Side-chain changes in a minibinder against a DUF5615 family PIN-like protein

The target is a DUF5615 family PIN-like protein from an Anaerolineae bacterium.

Target sequence: MALKFYLDTHIAKAVAYQLRQHNIEVIRCEEVNMAAASDEAHLTYATDNGCIMVTQDDDFLILAARWQAQGKQHQGLFFVPPHLQGSAQISHIVEQIQFFVEAEQQTLDVDTDIVNQVLYL

Starting binder sequence: FRVRLLKKFIIAYKKKPSRRYQNPVKHQFQNFVKQLADDDGDEAEELYELYDEFLEFVKEFEQ

The predicted pose of the binder on its target:
Amino acid sequence: MALKFYLDTHIAKAVAYQLRQHNIEVIRCEEVNMAAASDEAHLTYATDNGCIMVTQDDDFLILAARWQAQGKQHQGLFFVPPHLQGSAQISHIVEQIQFFVEAEQQTLDVDTDIVNQVLYL
Amino acid sequence: FRVRLLKKFIIAYKKKPSRRYQNPVKHQFQNFVKQLADDDGDEAEELYELYDEFLEFVKEFEQ
């Protein structure tokens, strides 16, 4: 299955547009009327739709740890460090996601599993 | 997870070498090293060995 990404409200819309230009499936939470939803609702939506959650809100790190303690699974969490700003943040996120997707496509290594994992971008 | 993902990145680079991928590999290596606890010495050694292998391959690619 192709990798899918679900973007938090704080992730610039340009990230989604650039990833889509590279044929990467992306859902912005605003596009599915989830902009005001709770963190739990966001991670649940991403998980139910097979999406890797992309966020810069460290509350999601706490939530992911809580889910793991409860035996609940998520489909991966990409954490964007908050010190990057503006267009540098956009290009950084896009570059990291593009490489992750290409690496998944080229290695055929099914043992690498992003489920329940957190990757810092 | 970290060691397996870094191996995956290096394998992908070796299959399609590109200058644009050097920065993502370096970036994730640095992140992984920063995330290690003091008692993760075996993992640290393995991460450094993988990155040294990557740097040697980059030298060959650029020649």

All structures here are model-generated, and the effects on binding are predicted by scoring them rather than measured.

1. Binder Lys15, in the first helix, changes to Arg. The lysine rests against target Gln106 and hydrogen-bonds to its backbone. Predicted affinity rises, and this design becomes the template for the next round. Arginine makes the same contacts, so they do not explain the gain, although its guanidinium group may suit the backbone carbonyl better.

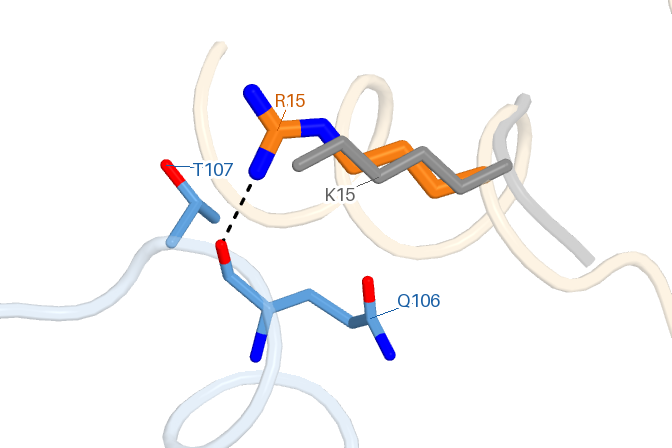
Lys15 to Arg beside Gln106 and Thr107, with the old side chain gray, the new one orange and target residues blue. In every panel, a dashed line is a polar contact in that particular model; some don't hold up in repeat predictions, and the text doesn't count them.

2. Binder Ala12 changes to Val and Arg20 to Met. Ala12, in the first helix, touches target Ala103 and Gln106, while Arg20, in the second, grazes Glu95 and Gln98. The design is predicted to bind much worse, and the template stands. Valine adds target Phe99 and Glu102, methionine only brushes Glu95, and binder Arg4 loses its salt bridge to target Asp113. Crowding at position 12 or removal of a positive charge near Glu95 could be responsible.

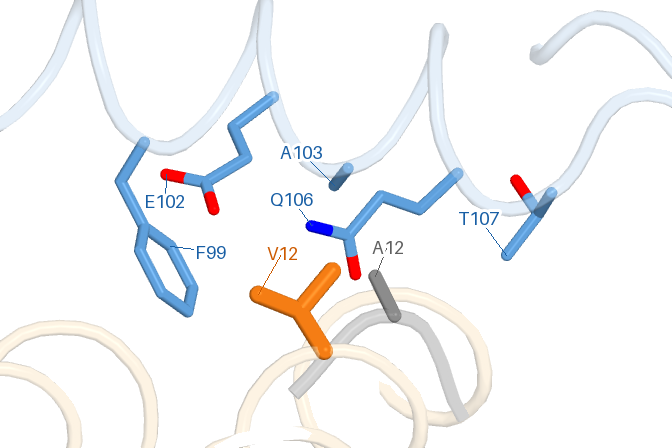
Ala12 to Val, with target Phe99, Glu102, Ala103 and Gln106.

3. In the binder's second helix, Asn23 changes to Arg and Phe32 to His. Asn23 hydrogen-bonds to target Glu95, and Phe32 has no consistent target contact. The pair is far inferior by the score and is discarded. The model cannot place this binder reliably; losing the hydrogen bond, or a hydrophobic ring that may support the fold, could explain this.

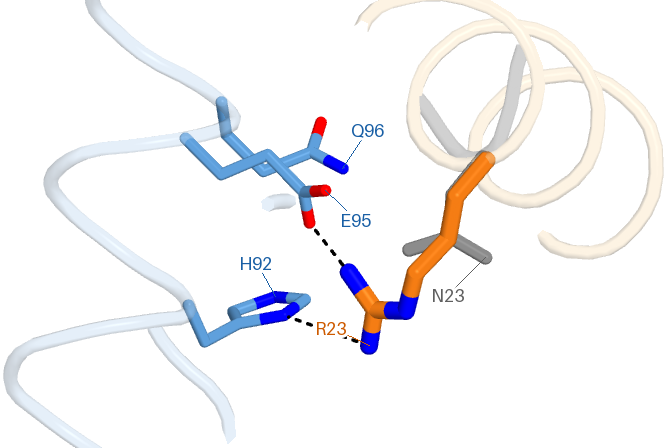
Asn23 to Arg, with target His92, Glu95 and Gln96.

4. Binder Ser18 changes to Val and Tyr21 to Phe. Ser18 is a loop residue without lasting target contact, whereas Tyr21, in the second helix, lies against target Phe99 and Glu102. The pair is predicted to improve binding and enters the template. Phe21 keeps both neighbors and adds Gln98, while Val18 stays off the target. The ring thus appears to matter more than the hydroxyl, though either change could supply the gain.

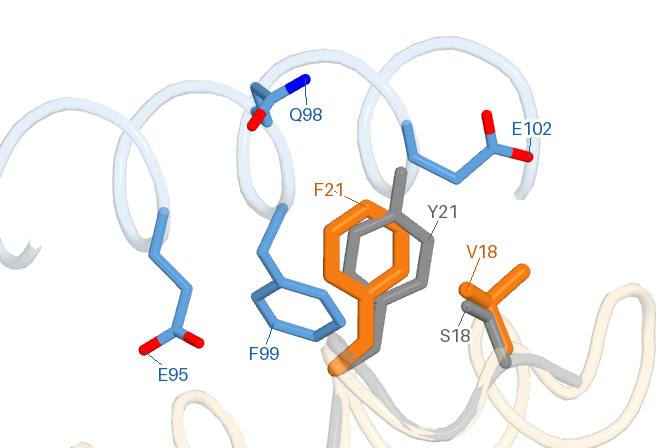
Tyr21 to Phe and Ser18 to Val, with target Gln98, Phe99 and Glu102.

5. Binder Ala12 changes to Val, Pro24 to Val and Gly41 to Pro. Ala12 meets target Ala103 and Gln106; Pro24, in the second helix, meets Glu95, Gln96 and Phe99; Gly41, in the third, has no regular partner. By the model, this design is more likely to bind, and all three changes are kept. Val12 reaches target Phe99, Val24 retains proline's neighbors, and Pro41 remains outside the interface. Better hydrophobic cover of Phe99 may contribute. Val12 is evidently tolerated here, which casts suspicion on Met20 in round 2.

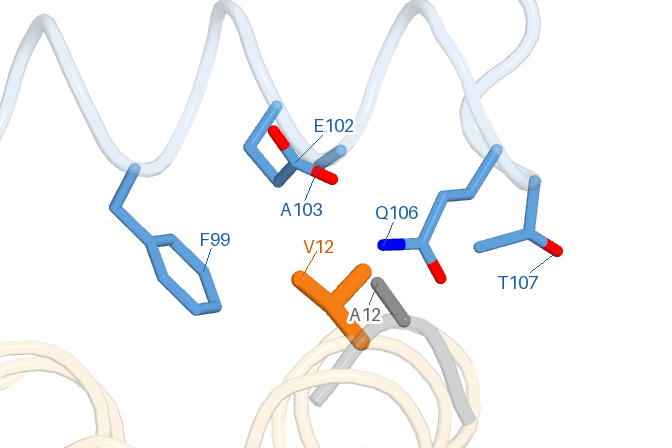
Ala12 to Val, with target Phe99, Ala103 and Gln106.

6. Binder Lys16 changes to Pro and Arg20 to Ala. Lys16, in a loop, forms a salt bridge with target Glu102, and Arg20 leans on Glu95. Predicted affinity falls sharply, so neither change is kept. No trustworthy complex emerges. Two positive charges facing glutamates vanish together, and proline may also distort the loop.

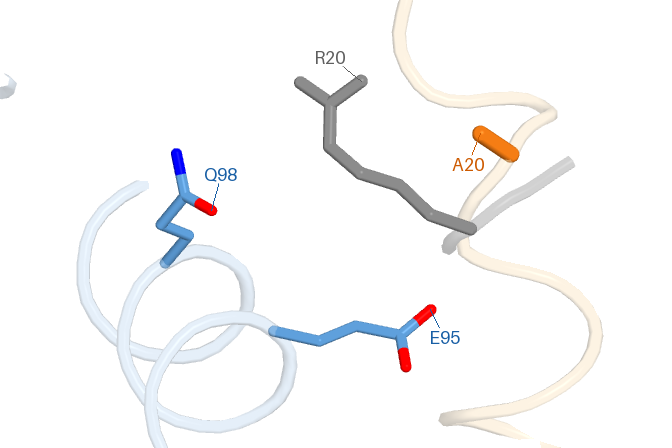
Arg20 to Ala, with target Glu95 and Gln98.

7. Binder Phe1 changes to Trp and Leu5 to Thr. The terminal Phe1 touches target Asp113, Gln117 and Leu119, and Leu5, in the first helix, touches Asp113. The result is inferior to the template by the score and is dropped. Tryptophan keeps only Leu119, and threonine scarcely reaches Asp113. The larger ring may fit poorly, while threonine is shorter than leucine and less favorable in a helix.

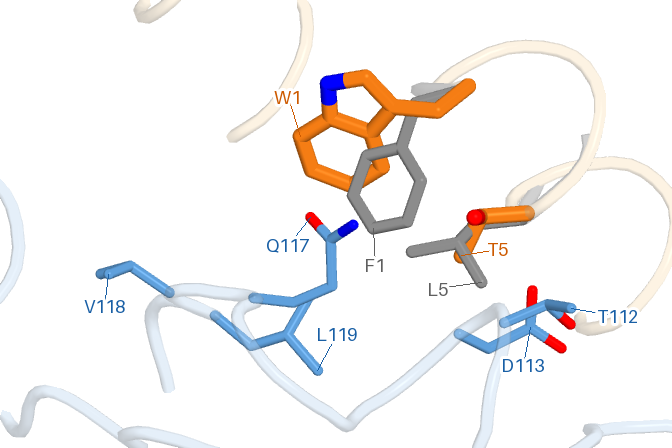
Phe1 to Trp and Leu5 to Thr, with target Asp113, Gln117 and Leu119.

8. In the binder's first helix, Arg4 changes to Pro and Phe9 to Tyr. Arg4 hydrogen-bonds to the backbone of target Thr112 and forms a salt bridge with Asp113; Phe9 sits against Phe99 and Phe100. These changes are predicted to impair binding and are rejected. Proline loses both polar interactions, and binder residues 1, 5 and 8 lose contact with Asp113. Tyr9 keeps both aromatic neighbors and adds Ala103, so proline is the likelier cause, though a hydroxyl in this nonpolar patch may also be costly.

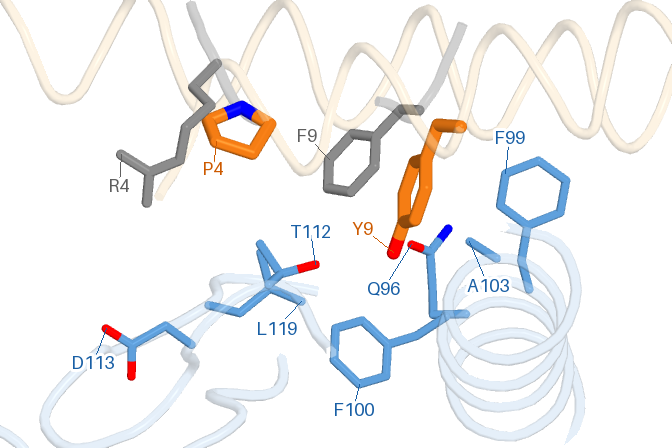
Phe9 to Tyr and Arg4 to Pro, with target Phe99, Phe100, Thr112 and Asp113.

9. Binder Phe1 changes to Tyr, Leu5 to Phe and Ile11 to Gln. Phe1 contacts target Asp113, Gln117 and Leu119, Leu5 contacts Asp113, and Ile11 skims Gln106 and Thr107. The design is predicted to bind worse, leaving the template unchanged. Phe5 gains target Leu108 and Leu119, but Tyr1 disengages and Gln11 stays marginal. Binder Arg4 also loses its bond to target Thr112. Extra bulk at position 5 may displace the binder's N-terminus.

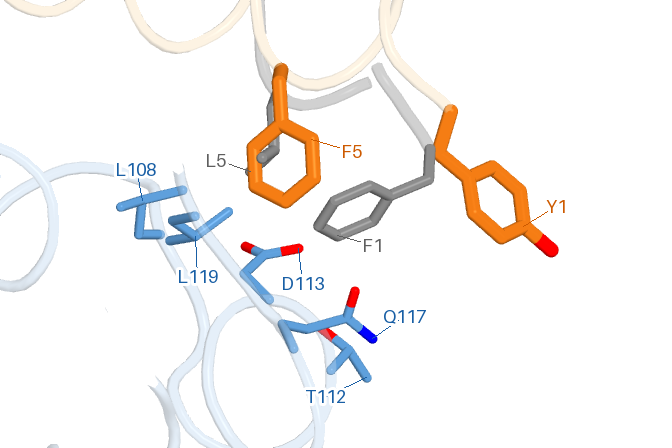
Leu5 to Phe and Phe1 to Tyr, with target Leu108, Asp113 and Leu119.

10. Binder Ile11 and Val12 both change to Leu. Ile11 lies at the fringe of target Gln106 and Thr107, and Val12 fits against Phe99, Ala103 and Gln106. By the model, binding is far less likely, and the template is retained. Leu11 settles on Thr107 and Leu12 adds Glu102, but binder Arg15 no longer rests against target Gln106. Despite the added contacts, leucine at position 12 may hold the helices too far apart.

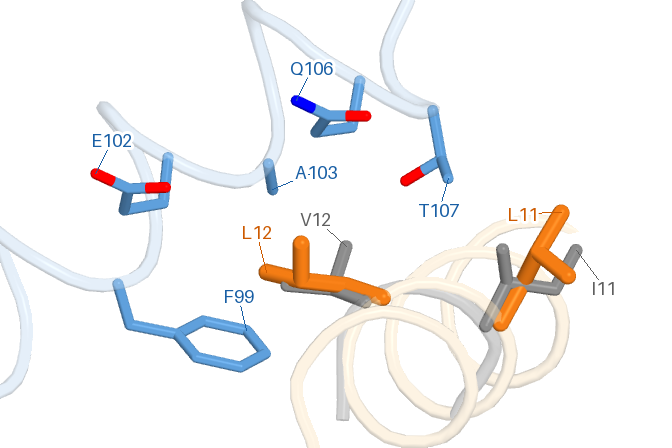
Val12 to Leu and Ile11 to Leu, with target Phe99, Ala103, Gln106 and Thr107.

11. Binder Lys8 changes to Leu and Arg20 to Gln. Lys8, in the first helix, hydrogen-bonds to the backbone of target Thr107 and forms a salt bridge with Asp113; Arg20 touches Glu95. Predicted affinity falls, and both changes are set aside. Leucine keeps only a nonpolar contact with Thr107. Glutamine still touches Glu95 and hydrogen-bonds to Gln98, which probably cannot offset two positive charges lost beside acidic residues.

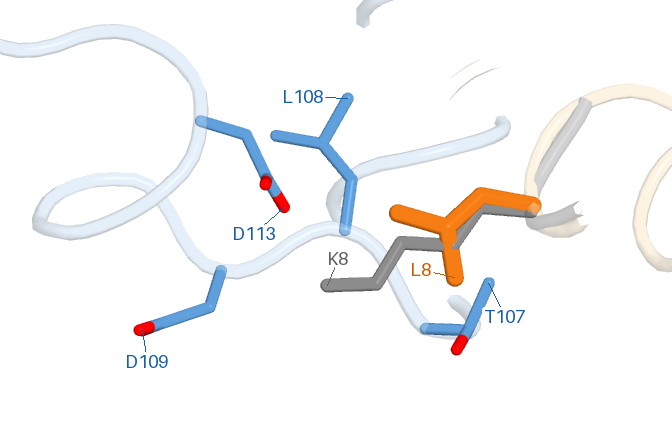
Lys8 to Leu, with target Thr107 and Asp113.

12. Binder Phe9, which contacts target Phe99 and Phe100, changes to Leu. This single change is predicted to impair binding and is not adopted. Leucine touches Phe99 alone, and binder Lys16 loses its salt bridge to target Glu102. A smaller aliphatic side chain apparently fills this aromatic patch less well, even though binder Gln28 now reaches Phe100.

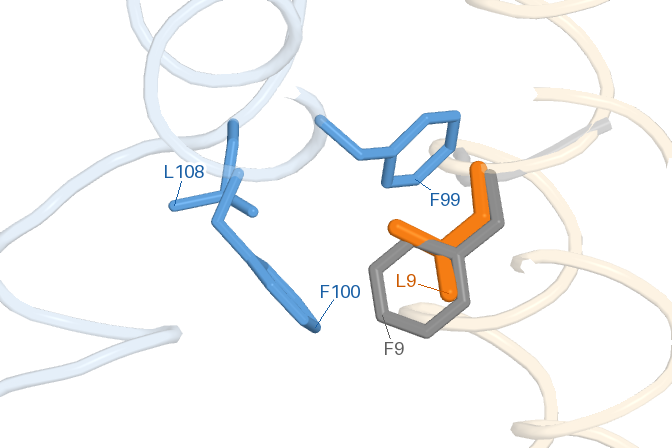
Phe9 to Leu, with target Phe99, Phe100 and Leu108.

13. Binder Lys8 changes to Phe and Val12 to Asn. Lys8 engages target Thr107 and Asp113, while Val12 covers Phe99, Ala103 and Gln106. By the score the variant is greatly inferior, and the template stays. Its position on the target is uncertain. Phenylalanine cannot form the salt bridge, and asparagine would bring a polar amide onto a largely nonpolar spot; either could be damaging.

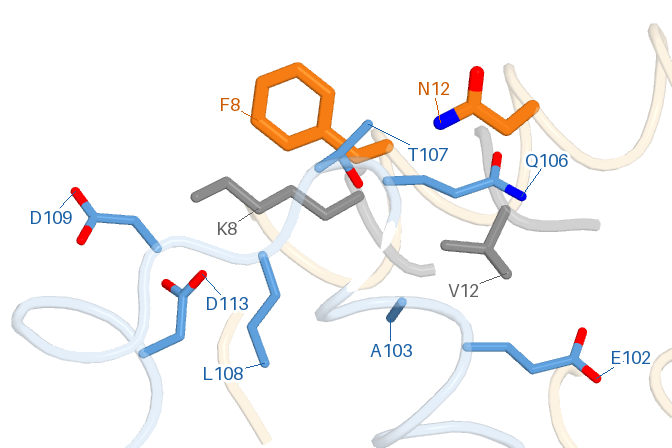
Lys8 to Phe and Val12 to Asn, with target Ala103, Gln106, Thr107 and Asp113.

14. Binder Phe9 changes to Leu and Lys16 to Arg. The former touches target Phe99 and Phe100, and the latter pairs with Glu102. This design is predicted to bind worse and is discarded. Leu9 again misses Phe100, but Arg16 preserves the salt bridge. This suggests that the deficit in round 12 arises at position 9 itself and not merely from the lost bridge.

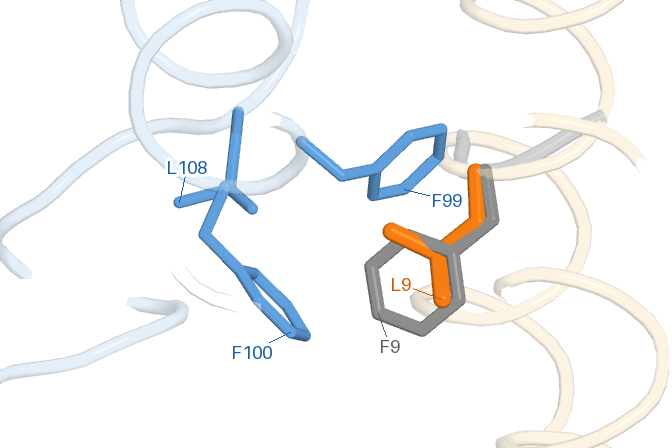
Phe9 to Leu, with target Phe99 and Phe100.

15. In the binder's second helix, Phe21 changes to Trp and Val25 to Leu. Both touch target Phe99, and Phe21 also touches Glu102. Predicted affinity falls steeply, so the template remains. Both replacements still reach Phe99, but tryptophan trades Glu102 for Gln98. Binder Lys16 loses its salt bridge and Arg4 its backbone hydrogen bond, suggesting that the added bulk shifts the whole binder.

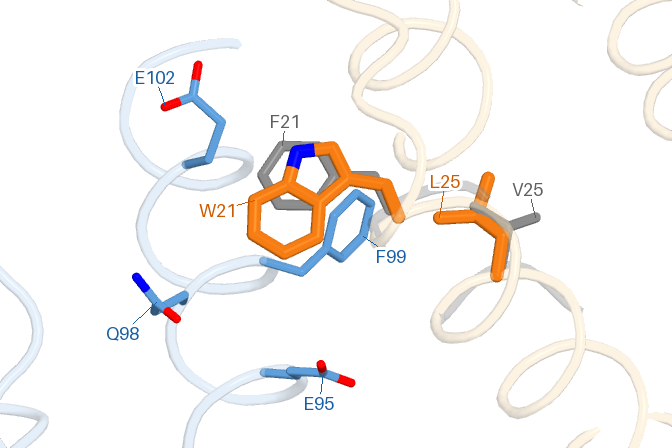
Phe21 to Trp and Val25 to Leu, with target Gln98, Phe99 and Glu102.

16. Binder Phe9 changes to Lys and Val12 to His. Both contact target Phe99, with Phe9 also reaching Phe100, and Val12 reaching Ala103 and Gln106. The model finds this design much less likely to bind, and it is dropped. No dependable binding arrangement is found. Burying a charge and a bulky polar ring in the hydrophobic center is a plausible cause.

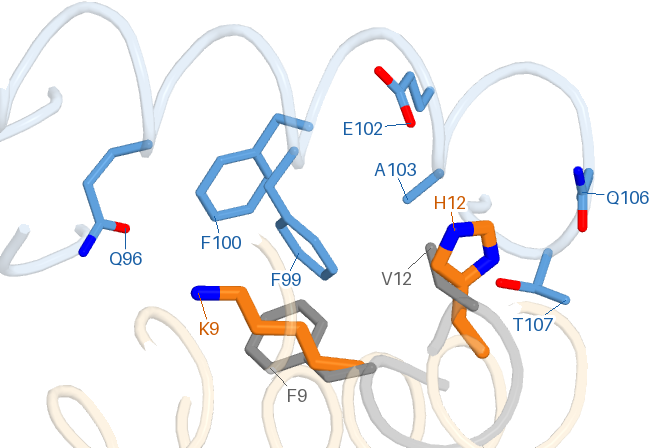
Val12 to His and Phe9 to Lys, with target Phe99, Phe100 and Ala103.

17. Binder Phe1 changes to Gln and Ala44 to Leu. Phe1 lies against target Asp113, Gln117 and Leu119, while Ala44, in the third helix, makes no persistent target contact. The design is superior by the score and becomes the template. Gln1 exchanges the ring's contacts for a hydrogen bond to Gln117, although binder Arg4 loses its bond to target Thr112. A polar residue may suit this terminus, or Leu44, still off the interface, may stabilize the fold.

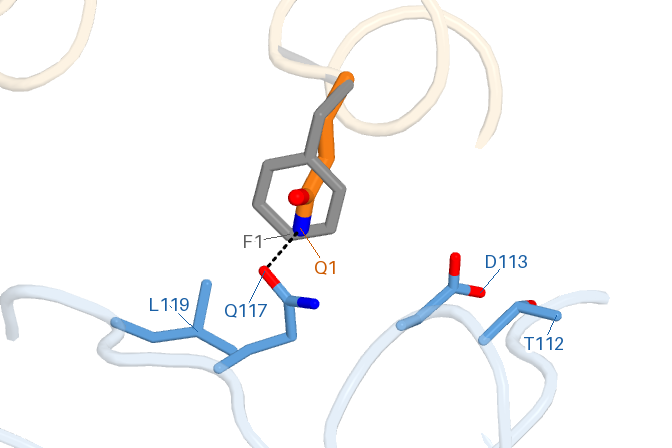
Phe1 to Gln, with target Asp113, Gln117 and Leu119.

18. Binder Arg4 changes to Lys, Val12 to Leu and His27 to Ser. Arg4 pairs with target Asp113, and Val12 touches Phe99, Glu102, Ala103 and Gln106. His27, in the second helix, contacts target His92 and Leu121, hydrogen-bonding to the latter's backbone. The combination is predicted to impair binding severely and is rejected. Lys4 disengages, and Ser27 is left with a hydrogen bond to Gln96. Leu12 keeps valine's neighbors, but binder Arg15 again loses its hold against target Gln106, and Lys16 loses its salt bridge. Crowding at position 12 may compound the losses at both ends of the interface.

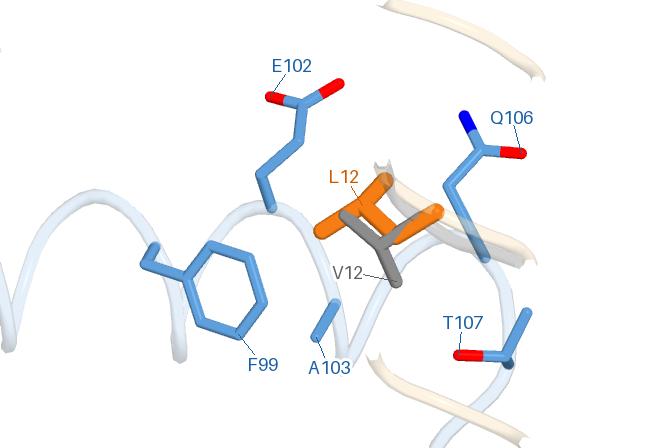
Val12 to Leu, with target Phe99, Glu102, Ala103 and Gln106.

The best design comes from round 17 and is predicted to bind far better than the starting binder. It carries Gln1, Val12, Arg15, Val18, Phe21, Val24, Pro41 and Leu44, and its interface is modelled with confidence.

Final binder sequence: QRVRLLKKFIIVYKRKPVRRFQNVVKHQFQNFVKQLADDDPDELEELYELYDEFLEFVKEFEQ

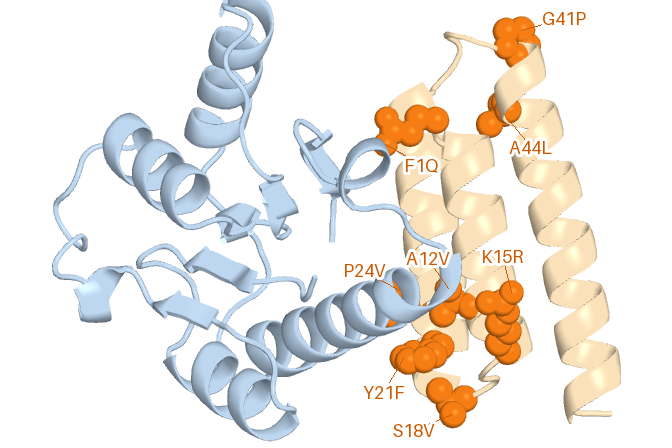
The final complex, with the target pale blue, the binder pale orange and side chains that differ from the start as orange spheres.

The predictions favor a snug hydrophobic center around target Phe99, Phe100 and Ala103: phenylalanine at binder positions 9 and 21, and compact valines at 12, 24 and 25. Around it they favor positive side chains facing the target's acids, with binder Arg4 and Lys8 at Asp113, Lys16 at Glu102 and Arg20 near Glu95, as well as Arg15 at Gln106. At the target's C-terminal end, binder His27, Gln28 and Asn31 hydrogen-bond to the backbone of Tyr120 or Leu121, and Gln1 bonds to Gln117; Gln28 and Asn31 are never varied.

The predictions disfavor leucine at position 9, polar or charged residues in the center, enlargement beyond valine at 12, added bulk at 21 and 25, and removal of the surrounding positive charges. Only Lys15 to Arg and Phe9 to Leu are tested alone, so the other preferences are inferred from combined changes.